Engineer: A proline, the second of an adjacent pair, sits in a loop beside a helical face of our target, an ABM domain-containing protein from unclassified Chloroflexota. The binder is an antibody Fv.

Target sequence: MPRIVVTAAVKDVEAWLKFKPELIAQMSAVASDGTSYVAMDGSNRVASTWDVPDMEAFQAAQTAASAEMAEAMERYGMIPPATVYIEK

Starting design: VH: QVQLKESGPGLVQPSQTLSLTCTVSGFSLTSYTVNWVRQATGRGLEWMGGVWIDGYTQYNSALKSRLTITRDTSKSQVFLKMHSLQSEDTATYYCAREGILGFLEYQYIDAWGQGTTVTVSS VL: DIQMTQSPASLSASLGETVTIECRASEDIYGYLAWYQQKPGKSPQLLIYNKNNLETGVPSRFSGSGSGTQYSLKINSLQSEDVASYFCQHALYQPVTFGGGTKLELK

The two are predicted to dock like this:
């Protein structure tokens, strides 16, 4: 089962962290065990990790809701693009 | 409006170094990955390498020993240098932008340059 | 690296026919597959992304399908403007790679 890493820059790290429960809820259909990380150097770079039991379902959900996700991520203060890493 | 345009010599000699420039407009090189892809006449597309939004480069392993990709983000330009040209390097060379779907970076190409044809004379 | 194998290398069909082009990945790519159309003398253009999503402006007679390692491009009711070479590409992780291409011609 792949575990993914999502990395991005954000406008305000503390504000981004406050939206974690909403992000978990939005991802809940396709991903679980969401964990958030901040940069040790104090920069505006962040990461999250997720378990994705069905990567095809994740891809399909991401594609179907791409505009809605972009709006939500802008509200969370994420600076596009975000990068997705897959476990090898 | 997103555009990519390749420029460089049309004819080069064997063993010379190829230098190509891709000039982009309508987007920032710090926000999109740009690749070089080539196509010999009657052949498929060959990914040569790319430069990522942070400046990291990756190359096709078959070309890595003679290929360098660089960029100048302030001039909106990506460069390709490839030394030790052979007749097999005769191709149309494209620069190409990877897309973003919503918020996420993708590894597929949503904009292509018009291509520049390079002939390596024998 | 992920290798993409495309078949057939060329095919001829009549106007109005349905054609199918196949693409196989050397490992699971989870639907992260794109199709490109390259008309004669032109640059490639994105046709389908994420296996079955049509890029803006692409006619609905084009469709994509598949899962895992096996993917298909289907053209219903072939038109003369569909004469082109078609390429698949995986978009799962770098480096991206292309299939060898399929040249589609009219009979």
């Amino acid at each position: 089962m792949p575990r993914i890493v999502v990395t991005a820059a954000v406008k305000d790290v503390e504000a981004w962290l406050k939206f974690k429960p909403e992000l978990i809820a939005q991802m809940s259909a396709v991903a679980s065990d969401g964990t958030s990380y901040v940069a040790m150097d104090g920069s505006n770079r962040v990461a999250s990790t997720w378990d994705v039991p069905d990567m095809e379902a994740f891809q399909a959900a991401q594609t179907a809701a791409s505009a809605e996700m972009a709006e939500a991520m802008e509200r969370y203060g994420m600076i596009p693009p975000a990068t997705v890493y897959i476990e090898k | 409006q997103v555009q990519l345009k390749e420029s460089g010599p049309g004819l080069v000699q064997p063993s010379q170094t190829l230098s190509l420039t891709c000039t982009v407009s309508g987007f920032s090189l710090t926000s999109y990955t740009v690749n070089w892809v080539r196509q010999a006449t009657g052949r498929g597309l060959e990914w040569m390498g790319g430069v990522w939004i942070d400046g990291y480069t990756q190359y096709n392993s078959a070309l890595k020993s003679r290929l360098t990709i660089t960029r100048d983000t302030s001039k909106s330009q990506v460069f390709l240098k490839m030394h030790s040209l052979q007749s097999e390097d005769t191709a149309t060379y494209y620069c190409a932008r990877e897309g973003i779907l919503g918020f996420l970076e993708y590894q597929y190409i949503d904009a292509w340059g018009q291509g520049t044809t390079v002939t390596v004379s024998s | 690296d992920i290798q993409m194998t495309q078949s057939p290398a060329s095919l001829s069909a009549s106007l109005g026919e349905t054609v199918t082009i196949e693409c196989r990945a050397s490992e699971d790519i989870y639907g992260y597959l794109a199709w490109y159309q390259q008309k004669p003398g032109k640059s490639p253009q994105l046709l389908i992304y994420n296996k079955n999503n049509l890029e803006t402006g692409v006619p609905s007679r084009f469709s994509g399908s598949g899962s895992g390692t096996q993917y298909s491009l289907k053209i219903n009711s072939l038109q003369s403007e569909d004469v082109a070479s078609y390429f698949c590409q995986h978009a799962l992780y770098q480096p991206v790679t292309f299939g060898g291409g399929t040249k589609l011609e009219l009979k």

Analyst: That proline is P81. Numbering is sequential along each chain; binder residues are marked heavy or light, and the rest are the target's. Heavy CDR-H3 covers P81 and its surroundings, while the light chain meets the helix running from M55 to A64. Every structure and effect on binding here is computed, not measured.

Engineer: Should I prioritize heavy G99A, in CDR-H3?

Analyst: Yes, predicted binding rises greatly, and this mutant becomes the working design. Neither residue keeps a steady hold on the target, so contacts don't explain it. Alanine may restrict the loop's flexibility.

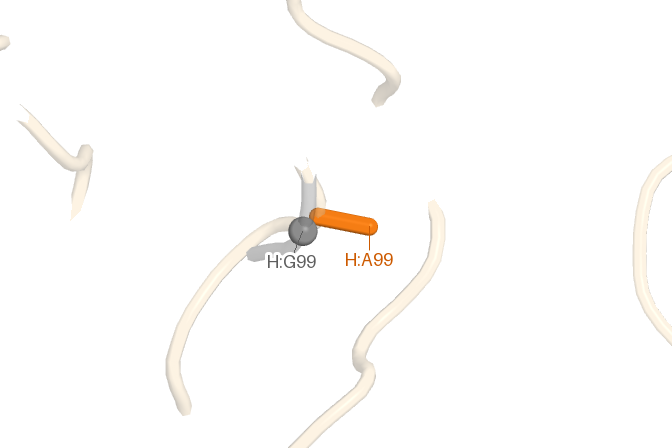
Heavy G99A, with no target residue near enough to draw; close-ups show old side chains gray, new ones orange and target residues blue. Each close-up shows one of several predicted models, with close polar atoms joined by dashes; the text goes by what most predictions agree on, which may be fewer bonds.

Engineer: Verdict on heavy L104S, in the same loop?

Analyst: Strongly detrimental, by prediction, so we keep leucine. It packs against Q62, A82 and V84, whereas serine only hydrogen-bonds to Q62. Heavy E105 also loses its bond to T83. A small polar group probably covers this largely nonpolar patch poorly.

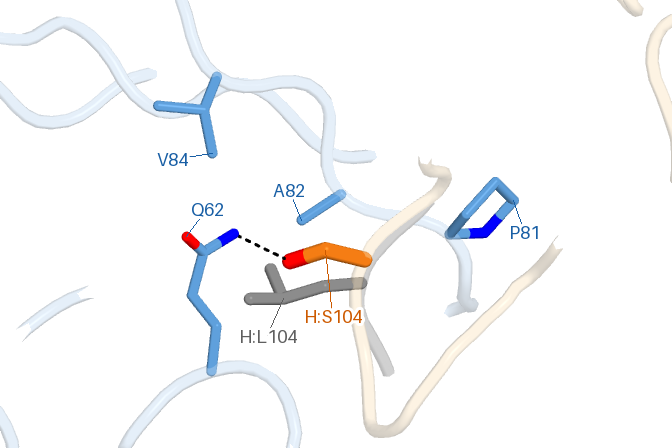
Heavy L104S with target Q62, P81, A82 and V84.

Engineer: Do heavy I53T, L104V and Y106Q with light N53F strengthen the hold?

Analyst: Yes, modelled binding strengthens, and all four enter the working design. In CDR-L2, light N53 grazes T63, while phenylalanine lies against both T63 and A64. Heavy T53 and Q106 lose steady contact, and heavy V104 stays nonpolar but touches only lightly. The ring is a plausible contributor, though this mutant doesn't isolate it.

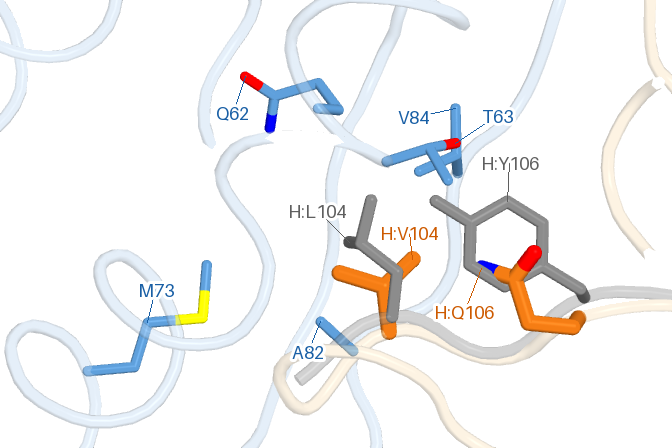
Heavy L104V and Y106Q with target Q62, T63, M73, A82 and V84.

Engineer: Is heavy S31R and I100A with light Y32F and N50Y a priority?

Analyst: No, predicted binding falls sharply, and we drop them. No reliable bound arrangement emerges, so the new contacts are unknown. The replacements disturb heavy I100 on P81, light Y32 on Q59 and light N50's hydrogen bond to T63, but I can't assign blame.

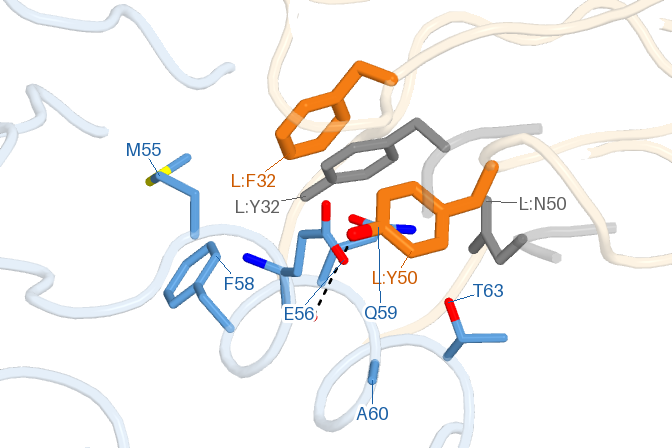
Light N50Y and Y32F with target M55, E56, F58, Q59, A60 and T63.

Engineer: Your verdict on heavy S31W, in CDR-H1?

Analyst: Neutral in the predictions, so serine stays. It skims P81, while tryptophan rests on P80. Aromatic rings often suit proline, but this contact apparently adds little.

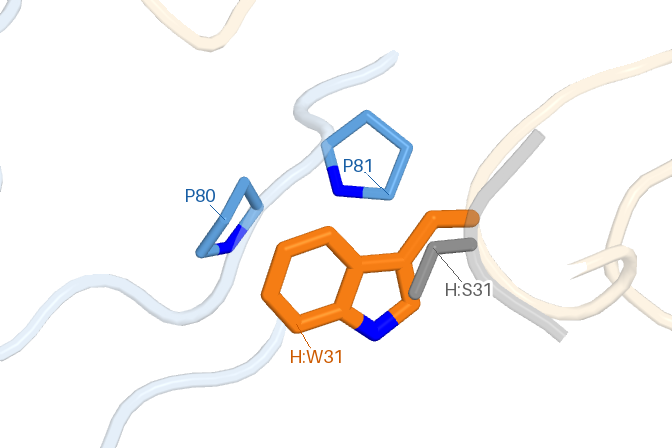
Heavy S31W with target P80 and P81.

Engineer: Does light F53L tighten binding?

Analyst: No, computed binding gets much weaker, and we keep phenylalanine. Leucine retains T63 but loses A64, and light Y49 and N50 stop packing against T63. The broad ring seems to cover this helix and support its neighbours in a way leucine cannot.

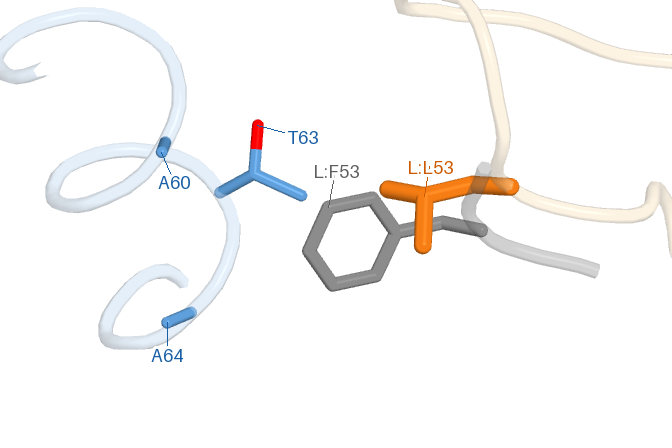
Light F53L with target A60, T63 and A64.

Engineer: Should I prioritize light Y30W, in CDR-L1?

Analyst: No particular reason; expected binding is about unchanged, so tyrosine stays. Tryptophan keeps the contacts with M55 and E56 and the backbone hydrogen bond to Q59, and also reaches I86. Either ring seems sufficient.

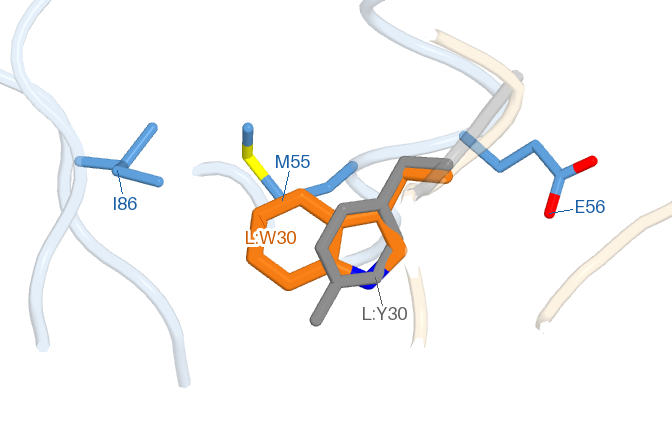
Light Y30W with target M55, E56 and I86.

Engineer: Verdict on heavy W52E, E98P and E105Q?

Analyst: Beneficial, as modelled, and this becomes the working design. Heavy positions 52 and 98 have no steady target contact before or after. Heavy Q105 keeps P81 and the backbone bond to A82 but loses the bond to T83, while heavy T53 settles onto P81. The contacts don't clearly explain the gain; loop shape or charge may matter.

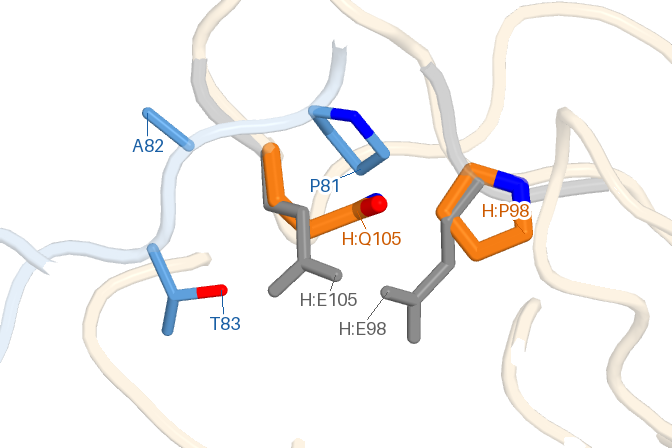
Heavy E105Q and E98P with target P81, A82 and T83.

Engineer: Do heavy V104A and Q105I with light K51E and F53I improve the grip?

Analyst: No, predicted binding gets far weaker, so none is kept. Light K51's salt bridge to E56 disappears, as one would expect from reversing its charge, and light I53 misses A64. Heavy A104 touches only faintly, and heavy I105 preserves glutamine's contacts. The light-chain losses are the likelier causes.

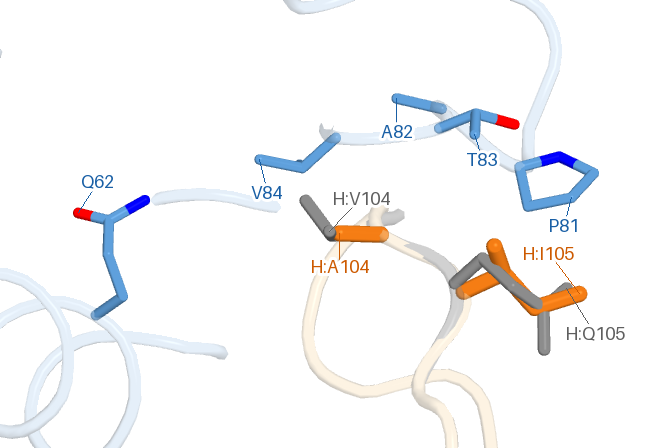
Heavy Q105I and V104A with target Q62, P81, A82, T83 and V84.

Engineer: Would you prioritize heavy T53S and F103Y with light Y30F?

Analyst: Not especially; computed binding hardly moves, and the working design stands. Heavy S53 loosens on P81, but both aromatic replacements retain their packing partners, and light F30 adds a backbone bond to Q59.

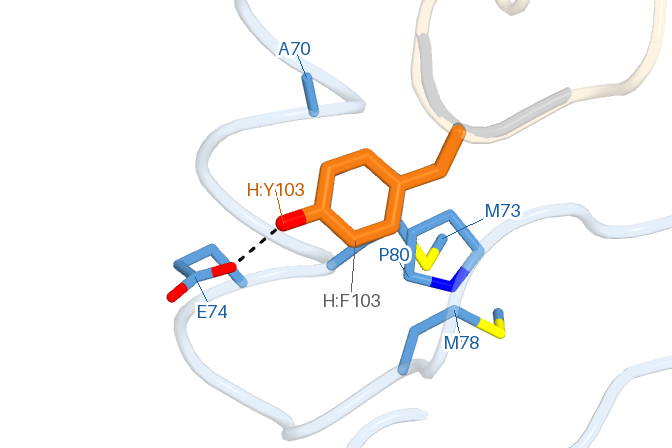
Heavy F103Y with target A70, M73, E74, M78 and P80.

Engineer: And the verdict on heavy F103Y alone?

Analyst: Predicted neutral, so phenylalanine stays. Both rings sit among A70, M73, E74, M78 and P80, with a backbone bond to A82. Tyrosine adds a hydrogen bond to E74, which may merely repay the cost of taking those polar groups out of water.

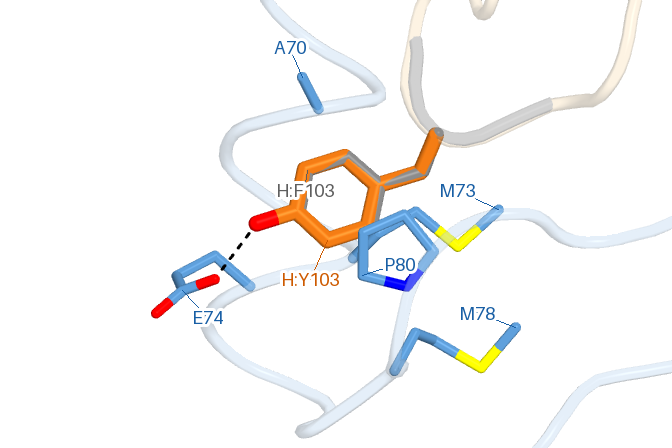
Heavy F103Y with target A70, M73, E74, M78 and P80.

Engineer: Do light Y30T, Y49F and F53L strengthen binding?

Analyst: No, modelled binding weakens, and we leave them out. Light T30 keeps M55 but loses E56, light F49 in the framework only brushes T63, and light L53 misses A64. That last replacement is harmful alone, so the others needn't be at fault.

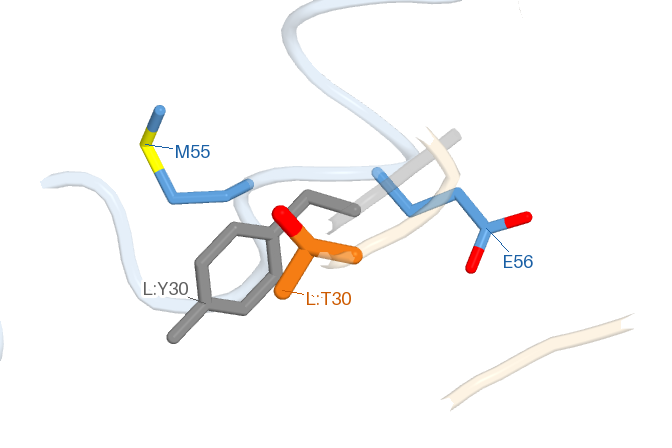
Light Y30T with target M55 and E56.

Engineer: Should heavy L101F with light Y32F and F53Y be a priority?

Analyst: No, expected binding falls, so the working design stays. Heavy F101 still meets T63 and S66, and light F32 still meets Q59. Light Y53 loses A64, and light Y49 leaves T63. Perhaps the added hydroxyl displaces the ring, though it isn't tested alone.

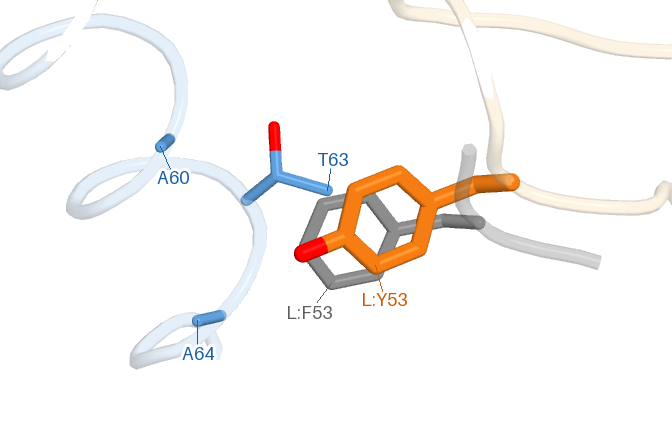
Light F53Y with target A60, T63 and A64.

Engineer: Verdict on heavy T53M and V104Q with light F53Q?

Analyst: Detrimental, by prediction, and none carries forward. Heavy M53 keeps P81 and heavy Q104 leans on V84, but heavy F103 shifts from A70, E74 and P80 toward M69 and A82. Light Q53 loses A64. Either glutamine may be too polar for its spot.

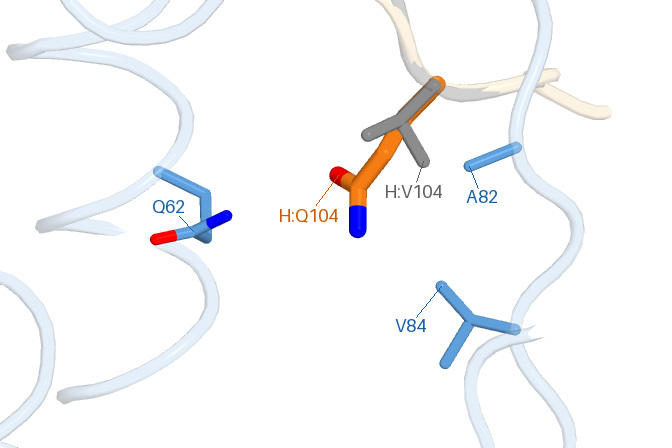
Heavy V104Q with target Q62, A82 and V84.

Engineer: Does heavy L101F with light G31A, N50H and Y93R give a firmer hold?

Analyst: No, computed binding gets weaker, so we pass. Heavy F101 keeps leucine's partners, light A31 gains on E56 and Q59, and light H50 still hydrogen-bonds to T63. However, light R93 in CDR-L3 brings positive charge near K88, and light F53 slips off A64. Repulsion and that slip could both contribute.

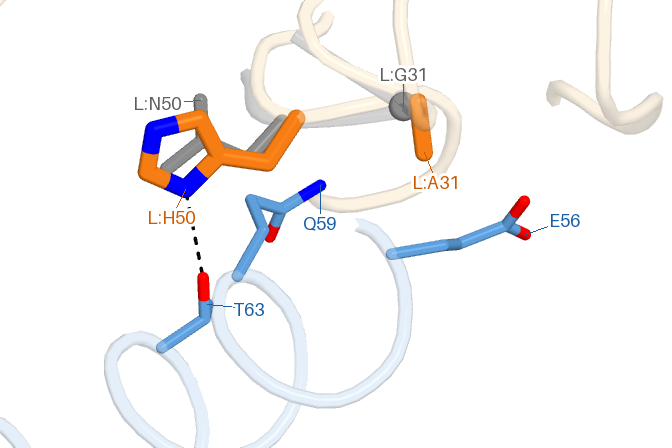
Light N50H and G31A with target E56, Q59 and T63.

Engineer: Should I prioritize heavy I100L, L101S and G102A, all in CDR-H3?

Analyst: No, predicted binding falls, and we keep the loop as it is. Heavy L100 retains P81, and heavy A102 presses on S66, M69 and A70, which glycine only skims. But heavy S101 gives up T63 and hardly reaches S66, and heavy Q105 leaves P81. Lost nonpolar coverage may outweigh the added methyl.

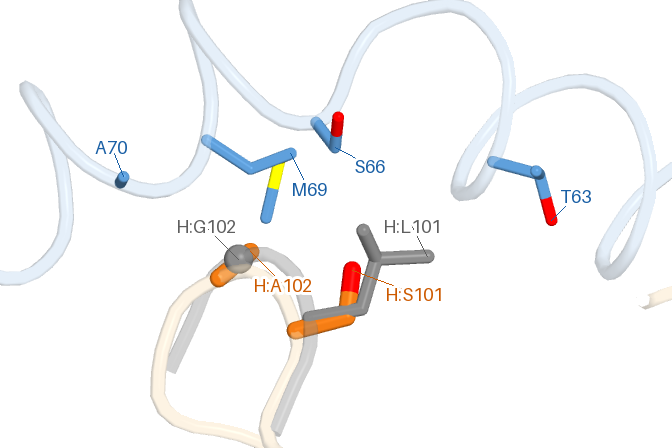
Heavy G102A and L101S with target T63, S66, M69 and A70.

Engineer: Verdict on heavy L101F with light G31L and Y93I?

Analyst: Strongly detrimental in the modelling, so all are dropped. Heavy F101 again keeps its partners, while light I93 nearly lets go of I86. Light L31 presses against E56 and Q59, and the E56 salt bridge and the A64 contact disappear. Bulk in place of glycine may push the light chain out of position.

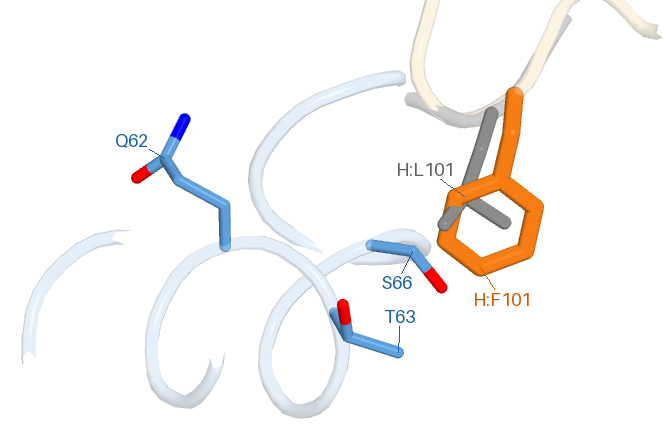
Heavy L101F with target Q62, T63 and S66.

Engineer: Do heavy Y32H and Q105F with light Y32F and F53I strengthen the hold?

Analyst: No, expected binding gets far weaker, and the working design stands. Heavy position 32 stays off the target, heavy F105 keeps glutamine's contacts, and light F32 adds M55. Light I53 loses A64 and light Y49 loses T63, echoing light F53L, though the causes aren't separated.

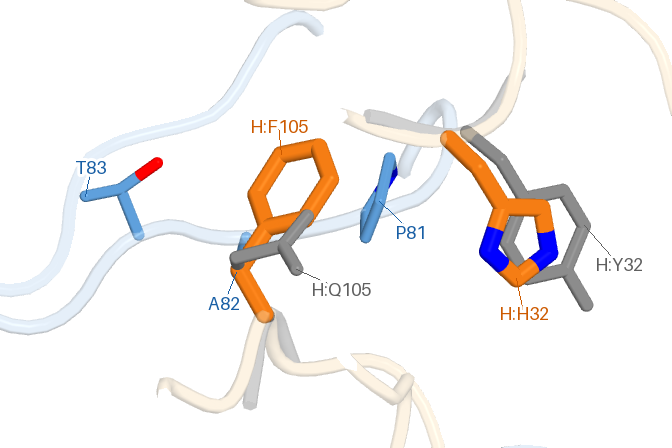
Heavy Q105F and Y32H with target P81, A82 and T83.

Engineer: Which design comes out best overall?

Analyst: The one carrying heavy W52E, I53T, E98P, G99A, L104V, E105Q and Y106Q with light N53F. Its predicted binding is far better than the start's, with a confidently modelled interface.

Final design: VH: QVQLKESGPGLVQPSQTLSLTCTVSGFSLTSYTVNWVRQATGRGLEWMGGVETDGYTQYNSALKSRLTITRDTSKSQVFLKMHSLQSEDTATYYCARPAILGFVQQQYIDAWGQGTTVTVSS VL: DIQMTQSPASLSASLGETVTIECRASEDIYGYLAWYQQKPGKSPQLLIYNKNFLETGVPSRFSGSGSGTQYSLKINSLQSEDVASYFCQHALYQPVTFGGGTKLELK

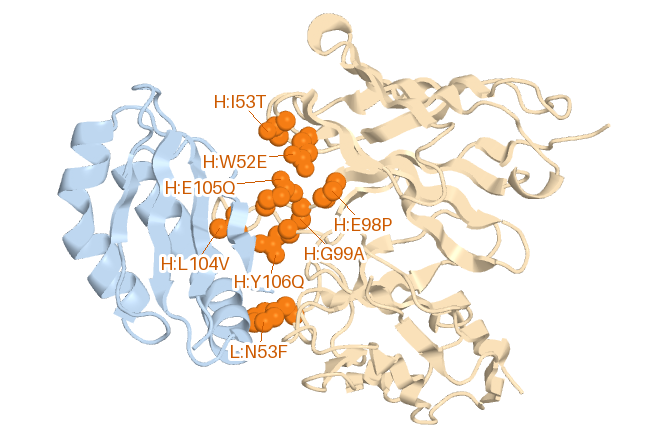
The final complex, with target pale blue, binder pale orange and side chains that differ from the start as orange spheres.

Engineer: So what does this target want from a binder?

Analyst: The predictions favor an aromatic ring at heavy 103 between M73, M78 and P80, with the backbone of heavy 103 and 105 bonding to A82. Around these, they favor heavy I100 on P81, leucine at heavy 101 on T63 and S66, leucine or valine at heavy 104, and alanine over glycine at heavy 99.

On the light chain, they favor phenylalanine at 53 spanning T63 and A64, supported by light Y49 and N50, and an aromatic at light 30 over M55 and E56. The best design also pairs light K51 with E56, light Y32 with Q59 and light Y93 with I86.

The clearest things to avoid are serine at heavy 104 and leucine at light 53. Other replacements of that phenylalanine, bulk at light 31, and like charges facing E56 or K88 are suspect, but only on evidence from combined changes. An extra contact or hydrogen bond does not by itself promise better predicted binding.